Q: What surface does the binder cover on its target, a JAB domain-containing protein from Cystobacterineae?
The target is MLPLLPEDLSDVVRHLESTYPREGCGVLLRAGEGGSWRVLPLRNVHAAPRIAYAFEPREWLGVLLEAEARGEHVACVFHSHVDTSADFSDEDRRQAAPDGDPLLPGVCYLVVAVHAGHISDMKIFWWDCGEFRGGPVLRAF
The starting binder, a 65-residue minibinder, is MKDLEKVVKKFGQKKDKLRQFLRIHKHRYPIESAEDILREYMEKRGASEEDIRVILNFVEEVYSE

The predicted pose of the binder on its target:
């Protein structure tokens, strides 16, 4: 479902373990259909970073604008859950689709559970038929 | 007044991307934050005050939705 190379997944995991006990976050950028992936870790500036994440807005604006200049698009938003399950929480849903409409159409969400500084689970979520569905991460290697 | 799409294209961007940024931003931050960020971004790229005003009018439009 999200065919990442092992090194890309390793970069995501390394970042999310390094931010423990705060939620880490970032994006996966893709160069066109079937293109290569680029892992871009981003800062979490949420006021309650152990239980939520928010992108720094100047950094986020830069991501969107530079991705366009590179012929890339945001394909996935990833973040960690600290010492809890890799489920898509009500807060995650409200952040992604606050008015019942996804703010980032076509973007999936990778949630990585980090327990005591180590990855313990990961799941991917996507908007389908008015709700978020979840499933396992597929590794294409 | 210049067309929003023309101004956005001048900076290598698309209206849809700017709208995406603003829709996310307005759920967390007041309009002044969005105005400051976009003015700063455009000033660094040599935009005219007229082009900046076109963008800031769009910010107001998105925040009024």
């Amino acid at each position: 479902m999200l065919p990442l190379l092992p090194e890309d997944l390793s970069d995501v995991v390394r970042h999310l373990e390094s931010t423990y006990p705060r939620e880490g976050c970032g994006v996966l950028l893709r160069a066109g259909e079937g293109g290569s992936w680029r892992v871009l870790p981003l800062r979490n500036v949420h006021a309650a970073p152990r239980i939520a994440y928010a992108f720094e807005p100047r950094e986020w604006l830069g991501v969107l604008l530079e991705a366009e200049a590179r012929g890339e698009h945001v394909a996935c938003v990833f973040h960690s859950h600290v010492d809890t399950s890799a489920d898509f929480s009500d807060e995650d849903r409200r952040q992604a689709a606050p008015d019942g409409d996804p703010l980032l159409p076509g973007v999936c969400y990778l949630v990585v559970a980090v327990h005591a500084g180590h990855i313990s689970d990961m799941k991917i979520f996507w908007w389908d038929c008015g709700e978020f569905r979840g499933g396992p991460v597929l590794r294409a290697f | 007044m210049k067309d929003l799409e023309k101004v956005v294209k001048k900076f290598g961007q698309k209206k849809d991307k700017l709208r995406q940024f603003l829709r996310i931003h307005k759920h967390r931050y007041p309009i002044e934050s969005a105005e400051d960020i976009l003015r700063e971004y455009m000033e660094k790229r040599g935009a005219s005050e007229e082009d900046i005003r076109v963008i800031l009018n769009f910010v107001e439009e998105v925040y009024s939705e």

A: It covers a largely nonpolar helix face formed by the target's Pro57, Trp60, Leu61 and Leu65, flanked by the charged Arg58 and Glu68. Target loops add Ala54, Pro98, Leu103 and Leu104. The binder meets this surface mainly with its second and third helices. Every structure and binding outcome here is a prediction from a modelled interface, not a measurement.

Q: If p.Lys14Tyr, p.Arg23Phe, p.His25Met and p.Ile37Tyr were made together in the binder, would predicted binding suffer?

A: Yes, severely. Originally, the binder's loop residue Lys14 forms a salt bridge with the target's Glu68. In the second helix, Arg23 lies against the target's Leu103 and His25 against its Pro57, while Ile37 in the third meets its Pro57 and Arg58. The variant has no reliable docked position, so its contacts are unknown. Lost charge and added bulk are plausible causes, but no change can be singled out. The starting binder remains the working design.

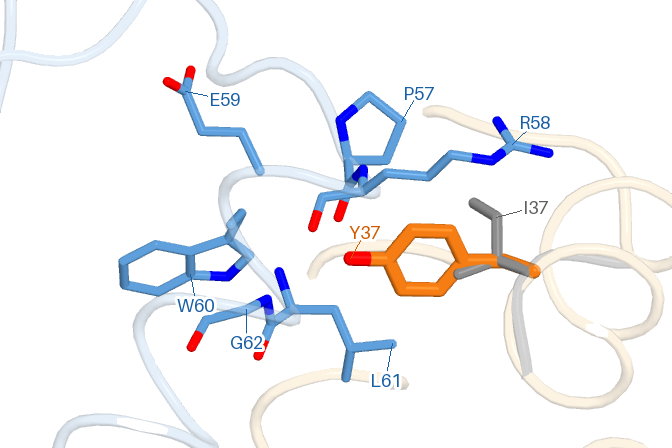
The p.Ile37Tyr change near target Pro57, Arg58 and Leu61, with the variant laid onto the earlier pose; close-ups show the old side chain gray, the new one orange and target residues blue. The close-ups each come from a single predicted structure, whose polar contacts are dashed; some don't hold up in repeat predictions, and the text doesn't count them.

Q: True or false: the p.Ile24Thr variant is predicted to outperform the working design.

A: True, by a wide margin. In the second helix, Ile24 touches the target's Trp60, Leu103 and Leu104. Threonine keeps both leucine contacts and hydrogen-bonds to Trp60, while the binder's Gln20 gains contact with the target's Leu64. Threonine is branched like isoleucine, but smaller and with a hydroxyl, so it probably fits the space while satisfying a polar group amid nonpolar surroundings. The change is kept.

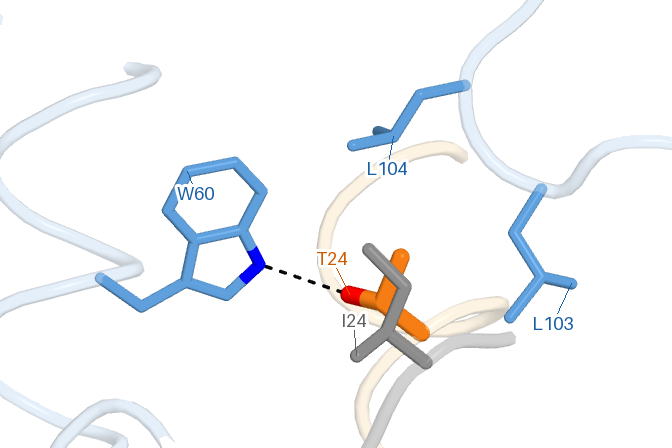
The p.Ile24Thr change beside target Trp60, Leu103 and Leu104.

Q: Is the p.Lys17Gln variant expected to be a stronger binder?

A: Yes, stronger. Both side chains at this second-helix position rest against the target's Glu68, and the binder's Gln13 loses its hydrogen bond to the backbone of the target's Leu65. These contacts do not explain the gain. Gln17 joins the working design.

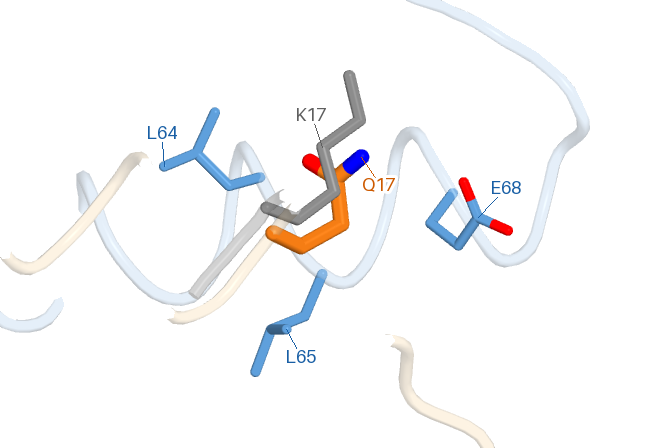
The p.Lys17Gln change near target Leu64, Leu65 and Glu68.

Q: If p.Gln20Ile were made, would modelled binding suffer?

A: No, it would improve. Gln20, in the second helix, touches the target's Leu64 and Leu104. Isoleucine keeps only Leu64, and the binder's Thr24 also loses Leu104. A nonpolar side chain may suit this leucine-rich patch better than an amide, which is costly to shield from water. Ile20 is carried forward.

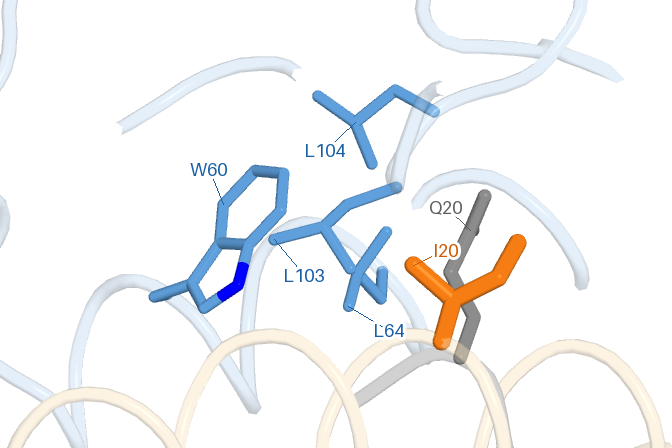
The p.Gln20Ile change among target Trp60, Leu64, Leu103 and Leu104.

Q: True or false: a variant combining p.Val8Ser, p.Gln13Met, p.Lys15Glu and p.His27Gln outperforms the working design in the prediction.

A: True, it does. Binder positions 8 and 15, in the first and second helices, make no lasting contact with the target before or after. In the loop, Met13 only grazes the target's Leu65, which Gln13 rested on, and the binder's Leu18 loses Leu65 too. Gln27, like the histidine it replaces in the second helix, lies against the target's Pro98 and Leu103. The contacts offer no clear reason, and no single change can take the credit. All four are kept.

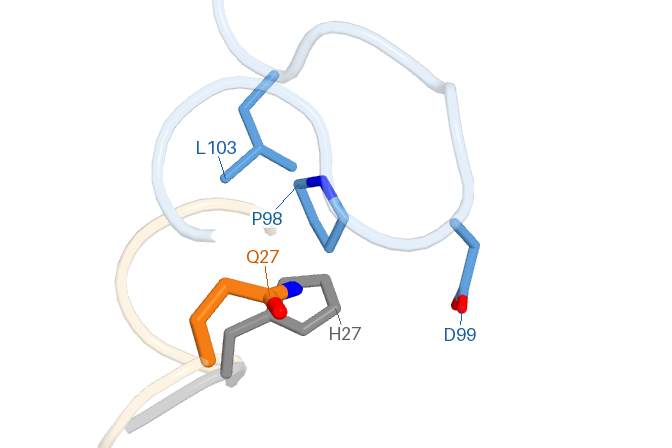
The p.His27Gln change near target Pro98, Asp99 and Leu103.

Q: Is the p.Arg28Lys variant a stronger binder in the model?

A: No, it binds about as well. Arg28 of the second helix lies against the target's Ala54, whereas lysine hydrogen-bonds to the target's Gln95. The binder's Ile37 also picks up the target's Pro57. Both side chains are long and positive, and the exchange of contacts seems to come out even. Arg28 stays.

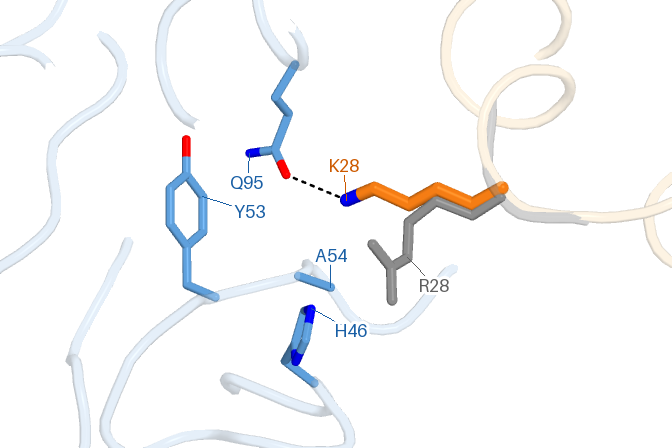
The p.Arg28Lys change near target Ala54 and Gln95.

Q: If p.Lys14Arg, p.Thr24Arg, p.Glu40Ala and p.Tyr41Arg were made together, would predicted binding suffer?

A: Yes, greatly. Arg14 preserves the salt bridge to the target's Glu68. Arg24 lies against the target's Phe55, Trp60 and Leu103, but lacks threonine's hydrogen bond to Trp60. In the third helix, Ala40 gives up the salt bridge to the target's Arg58, and Arg41 keeps the target's Leu65 while losing its Leu61. Placing charges on nonpolar surface while removing polar pairings is a likely cause, though the blame cannot be divided. None is kept.

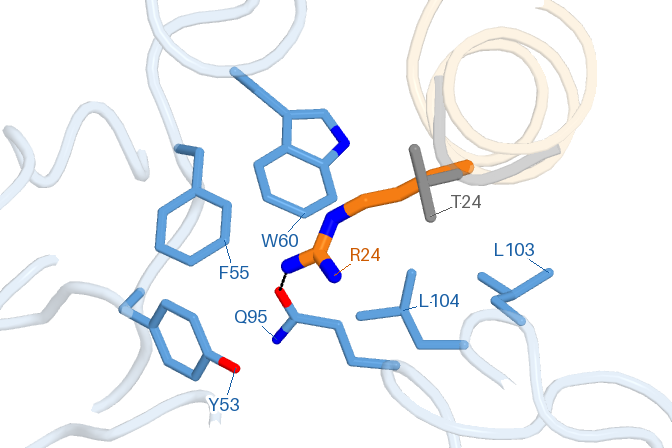
The p.Thr24Arg change near target Phe55, Trp60 and Leu103.

Q: True or false: the p.Gly12Ala variant would outperform the working design in computed binding.

A: False, the two would tie. Glycine and alanine at this loop position both just skim the target's Leu65, so the added methyl group apparently has little to engage. Gly12 stays.

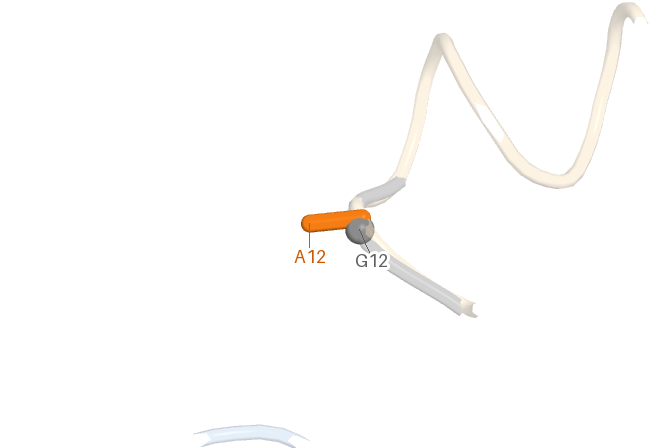
The p.Gly12Ala change, with no target residue close enough to be drawn.

Q: Is the p.Glu40Asp variant predicted to be a stronger binder?

A: No, it binds about as well. The shorter acid still forms the salt bridge from the third helix to the target's Arg58, and the binder's Gln17 gains a hydrogen bond to the backbone of the target's Leu64. Either length seems adequate for the pairing. Glu40 stays.

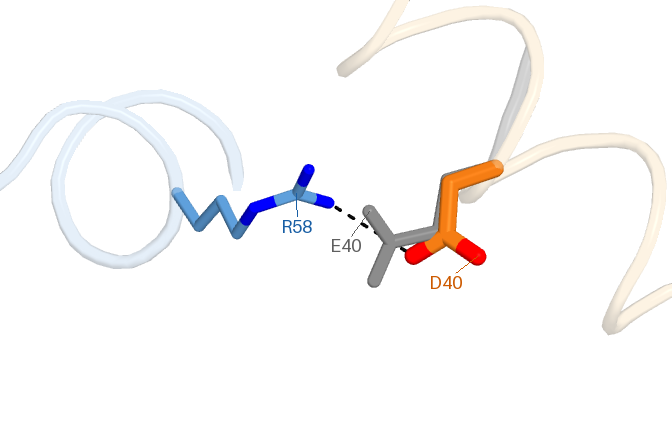
The p.Glu40Asp change beside target Arg58.

Q: If p.Gln17Lys were made, restoring the original residue, would modelled binding suffer?

A: No, it would hold steady. Gln17 by now touches the target's Leu64 and Glu68, while lysine touches only Glu68. Glutamine's earlier advantage does not reappear, so it may depend on nearby binder residues that have since changed. Gln17 stays.

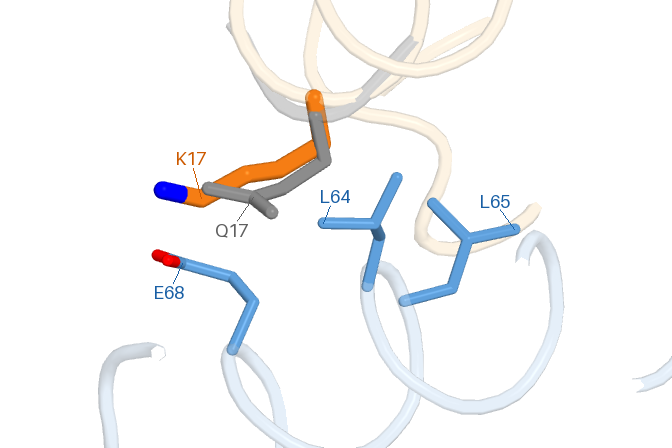
The p.Gln17Lys change near target Leu64, Leu65 and Glu68.

Q: True or false: the p.Gln17Ala variant is expected to outperform the working design.

A: False, they tie. Alanine keeps the target's Leu64 and loses its Glu68, the opposite of lysine. Neither contact from this position appears essential on its own, and the working design is unchanged.

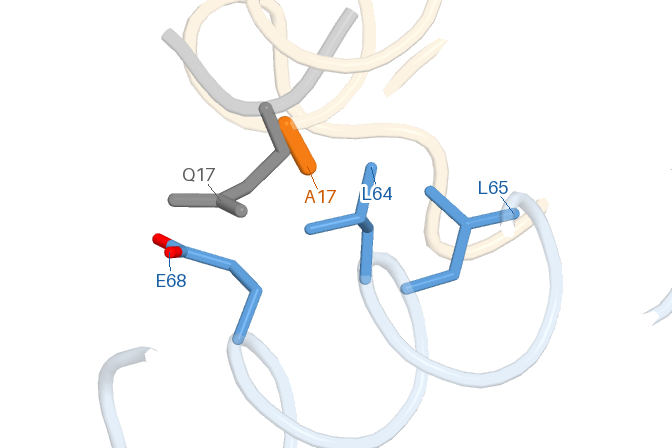
The p.Gln17Ala change near target Leu64, Leu65 and Glu68.

Q: Is the p.Tyr41Met variant a stronger binder by prediction?

A: No, it is about level. Methionine covers the target's Leu61 and Leu65 as tyrosine does, suggesting that a ring is not required. Elsewhere, the binder's Met13 gains both leucines, and its Arg23 hydrogen-bonds to the backbone of the target's Pro102. Against that, the binder's Lys14 loses its salt bridge to the target's Glu68, Gln17 loses touch with that glutamate, and Ile20 leaves the target's Leu64. These shifts may cancel. Tyr41 stays.

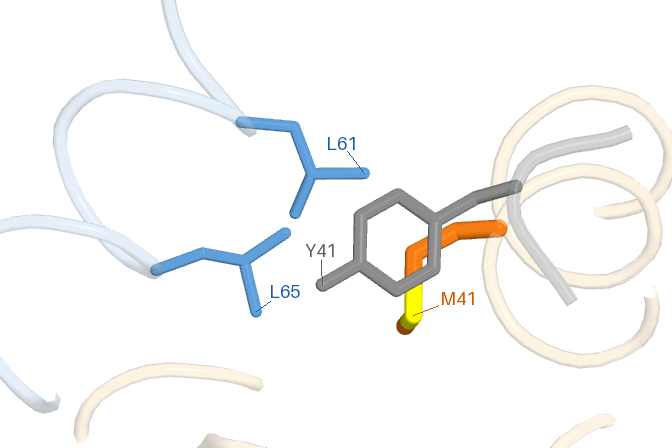
The p.Tyr41Met change beside target Leu61 and Leu65.

Q: If p.Ile20Met were made, would computed binding suffer?

A: No, it would be much the same. The longer methionine keeps the target's Leu64 and reaches its Leu104. The binder's Thr24 also regains Leu104, and its Ile37 meets the target's Pro57. The extra contact brings no clear benefit, which suggests that nonpolar character matters more here than reach. Ile20 stays.

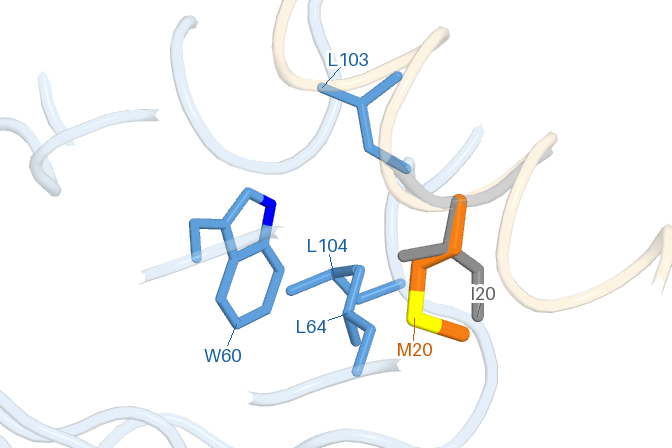
The p.Ile20Met change among target Trp60, Leu64, Leu103 and Leu104.

Q: True or false: the p.Gly12Arg variant would outperform the working design in the model.

A: False, it would tie. Even this long, charged side chain only brushes the target's Leu65, as glycine does. The loop position probably lies too far toward the edge of the interface to matter much. Gly12 stays.

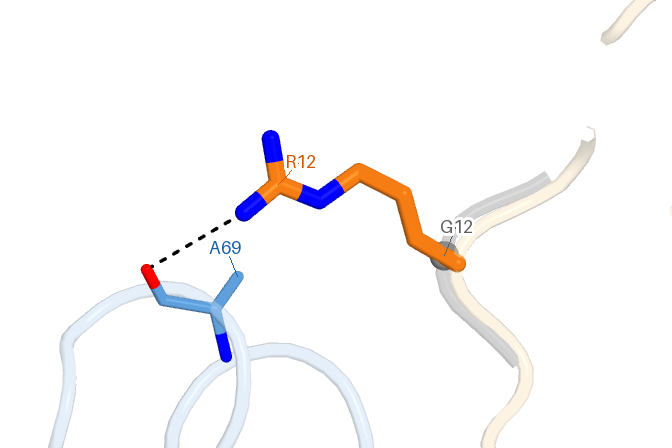
The p.Gly12Arg change near target Ala69.

Q: Is the p.Arg23Asp variant expected to be a stronger binder?

A: No, it binds about as well. In the working design, Arg23 forms a salt bridge with the target's Asp101 and lies against its Leu103. Aspartate loses the bridge and hardly reaches Leu103, while the binder's Ile37 gains the target's Pro57. The bridge may be worth little because water competes for exposed charges. Arg23 stays.

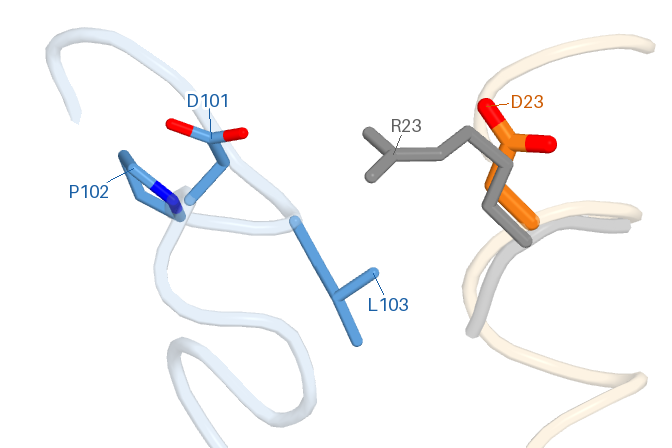
The p.Arg23Asp change near target Asp101, Pro102 and Leu103.

Q: If p.Lys14Arg, p.Tyr29Glu, p.Glu40Asp and p.Tyr41Leu were made together, would predicted binding suffer?

A: Yes, it would. Arg14 and Asp40 maintain the salt bridges to the target's Glu68 and Arg58. However, Glu29 loses the contact that the loop tyrosine makes with the target's Pro57, and Leu41 keeps the target's Leu65 but not its Leu61. The binder's Thr24 loses both its hydrogen bond to the target's Trp60 and its contact with Leu103, and Ile20 leaves the target's Leu64.

In return, the binder's Met13 gains the target's Leu61 and Leu65, and Arg23 hydrogen-bonds to the backbone of the target's Asp101. Since p.Glu40Asp is neutral alone, replacing the tyrosines is a plausible cause, but this variant does not isolate it. None is kept.

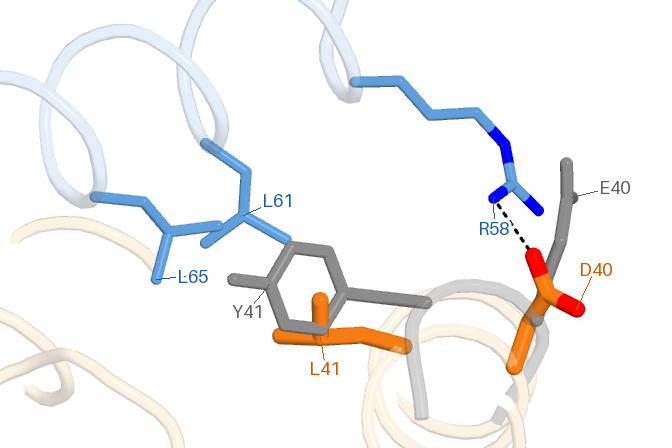
The p.Tyr41Leu and p.Glu40Asp changes beside target Arg58, Leu61 and Leu65.

Q: Which design is best overall?

A: The one carrying p.Val8Ser, p.Gln13Met, p.Lys15Glu, p.Lys17Gln, p.Gln20Ile, p.Ile24Thr and p.His27Gln. It is predicted to bind far better than the starting binder, with a confidently modelled interface.
Its sequence is MKDLEKVSKKFGMKEDQLRIFLRTHKQRYPIESAEDILREYMEKRGASEEDIRVILNFVEEVYSE

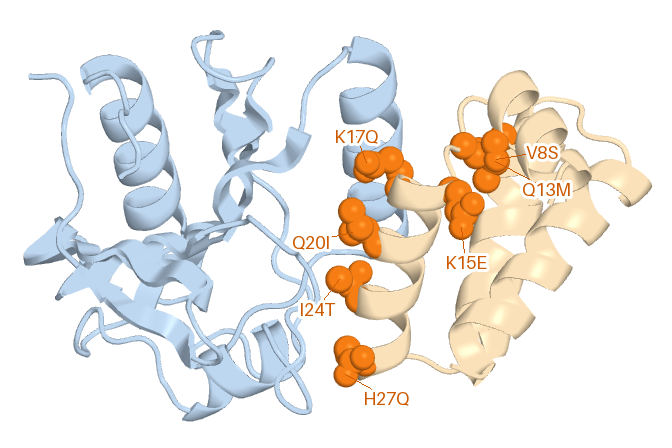
The whole final complex, with the target pale blue, the binder pale orange and the side chains that differ from the start as orange spheres.

Q: What does this target want from a binder?

A: The predictions favor a nonpolar core with a well-placed hydrogen bond. The clearest preference is for a small, hydroxyl-bearing threonine at binder position 24, bonded to the target's Trp60. Position 20 favors a nonpolar isoleucine or methionine against the target's Leu64, and position 41 accepts tyrosine or methionine spanning the target's Leu61 and Leu65.

The binder's Phe21 and Leu38 also cover the target's Leu61, its His25 and Tyr29 cover Pro57, and its Gln27 meets Pro98 and Leu103, though none is varied alone. At the edges, the best design pairs a positive residue at 14 with the target's Glu68 and an acid at 40 with its Arg58. Binder positions 12, 17, 23 and 28 tolerate the single substitutions tried in that design.

The predictions disfavor combinations that put charges at binder positions 24, 29 or 41, or that add bulky nonpolar residues at 14, 23, 25 and 37 together, although the individual culprits remain uncertain. Extra contacts alone are no promise of stronger predicted binding.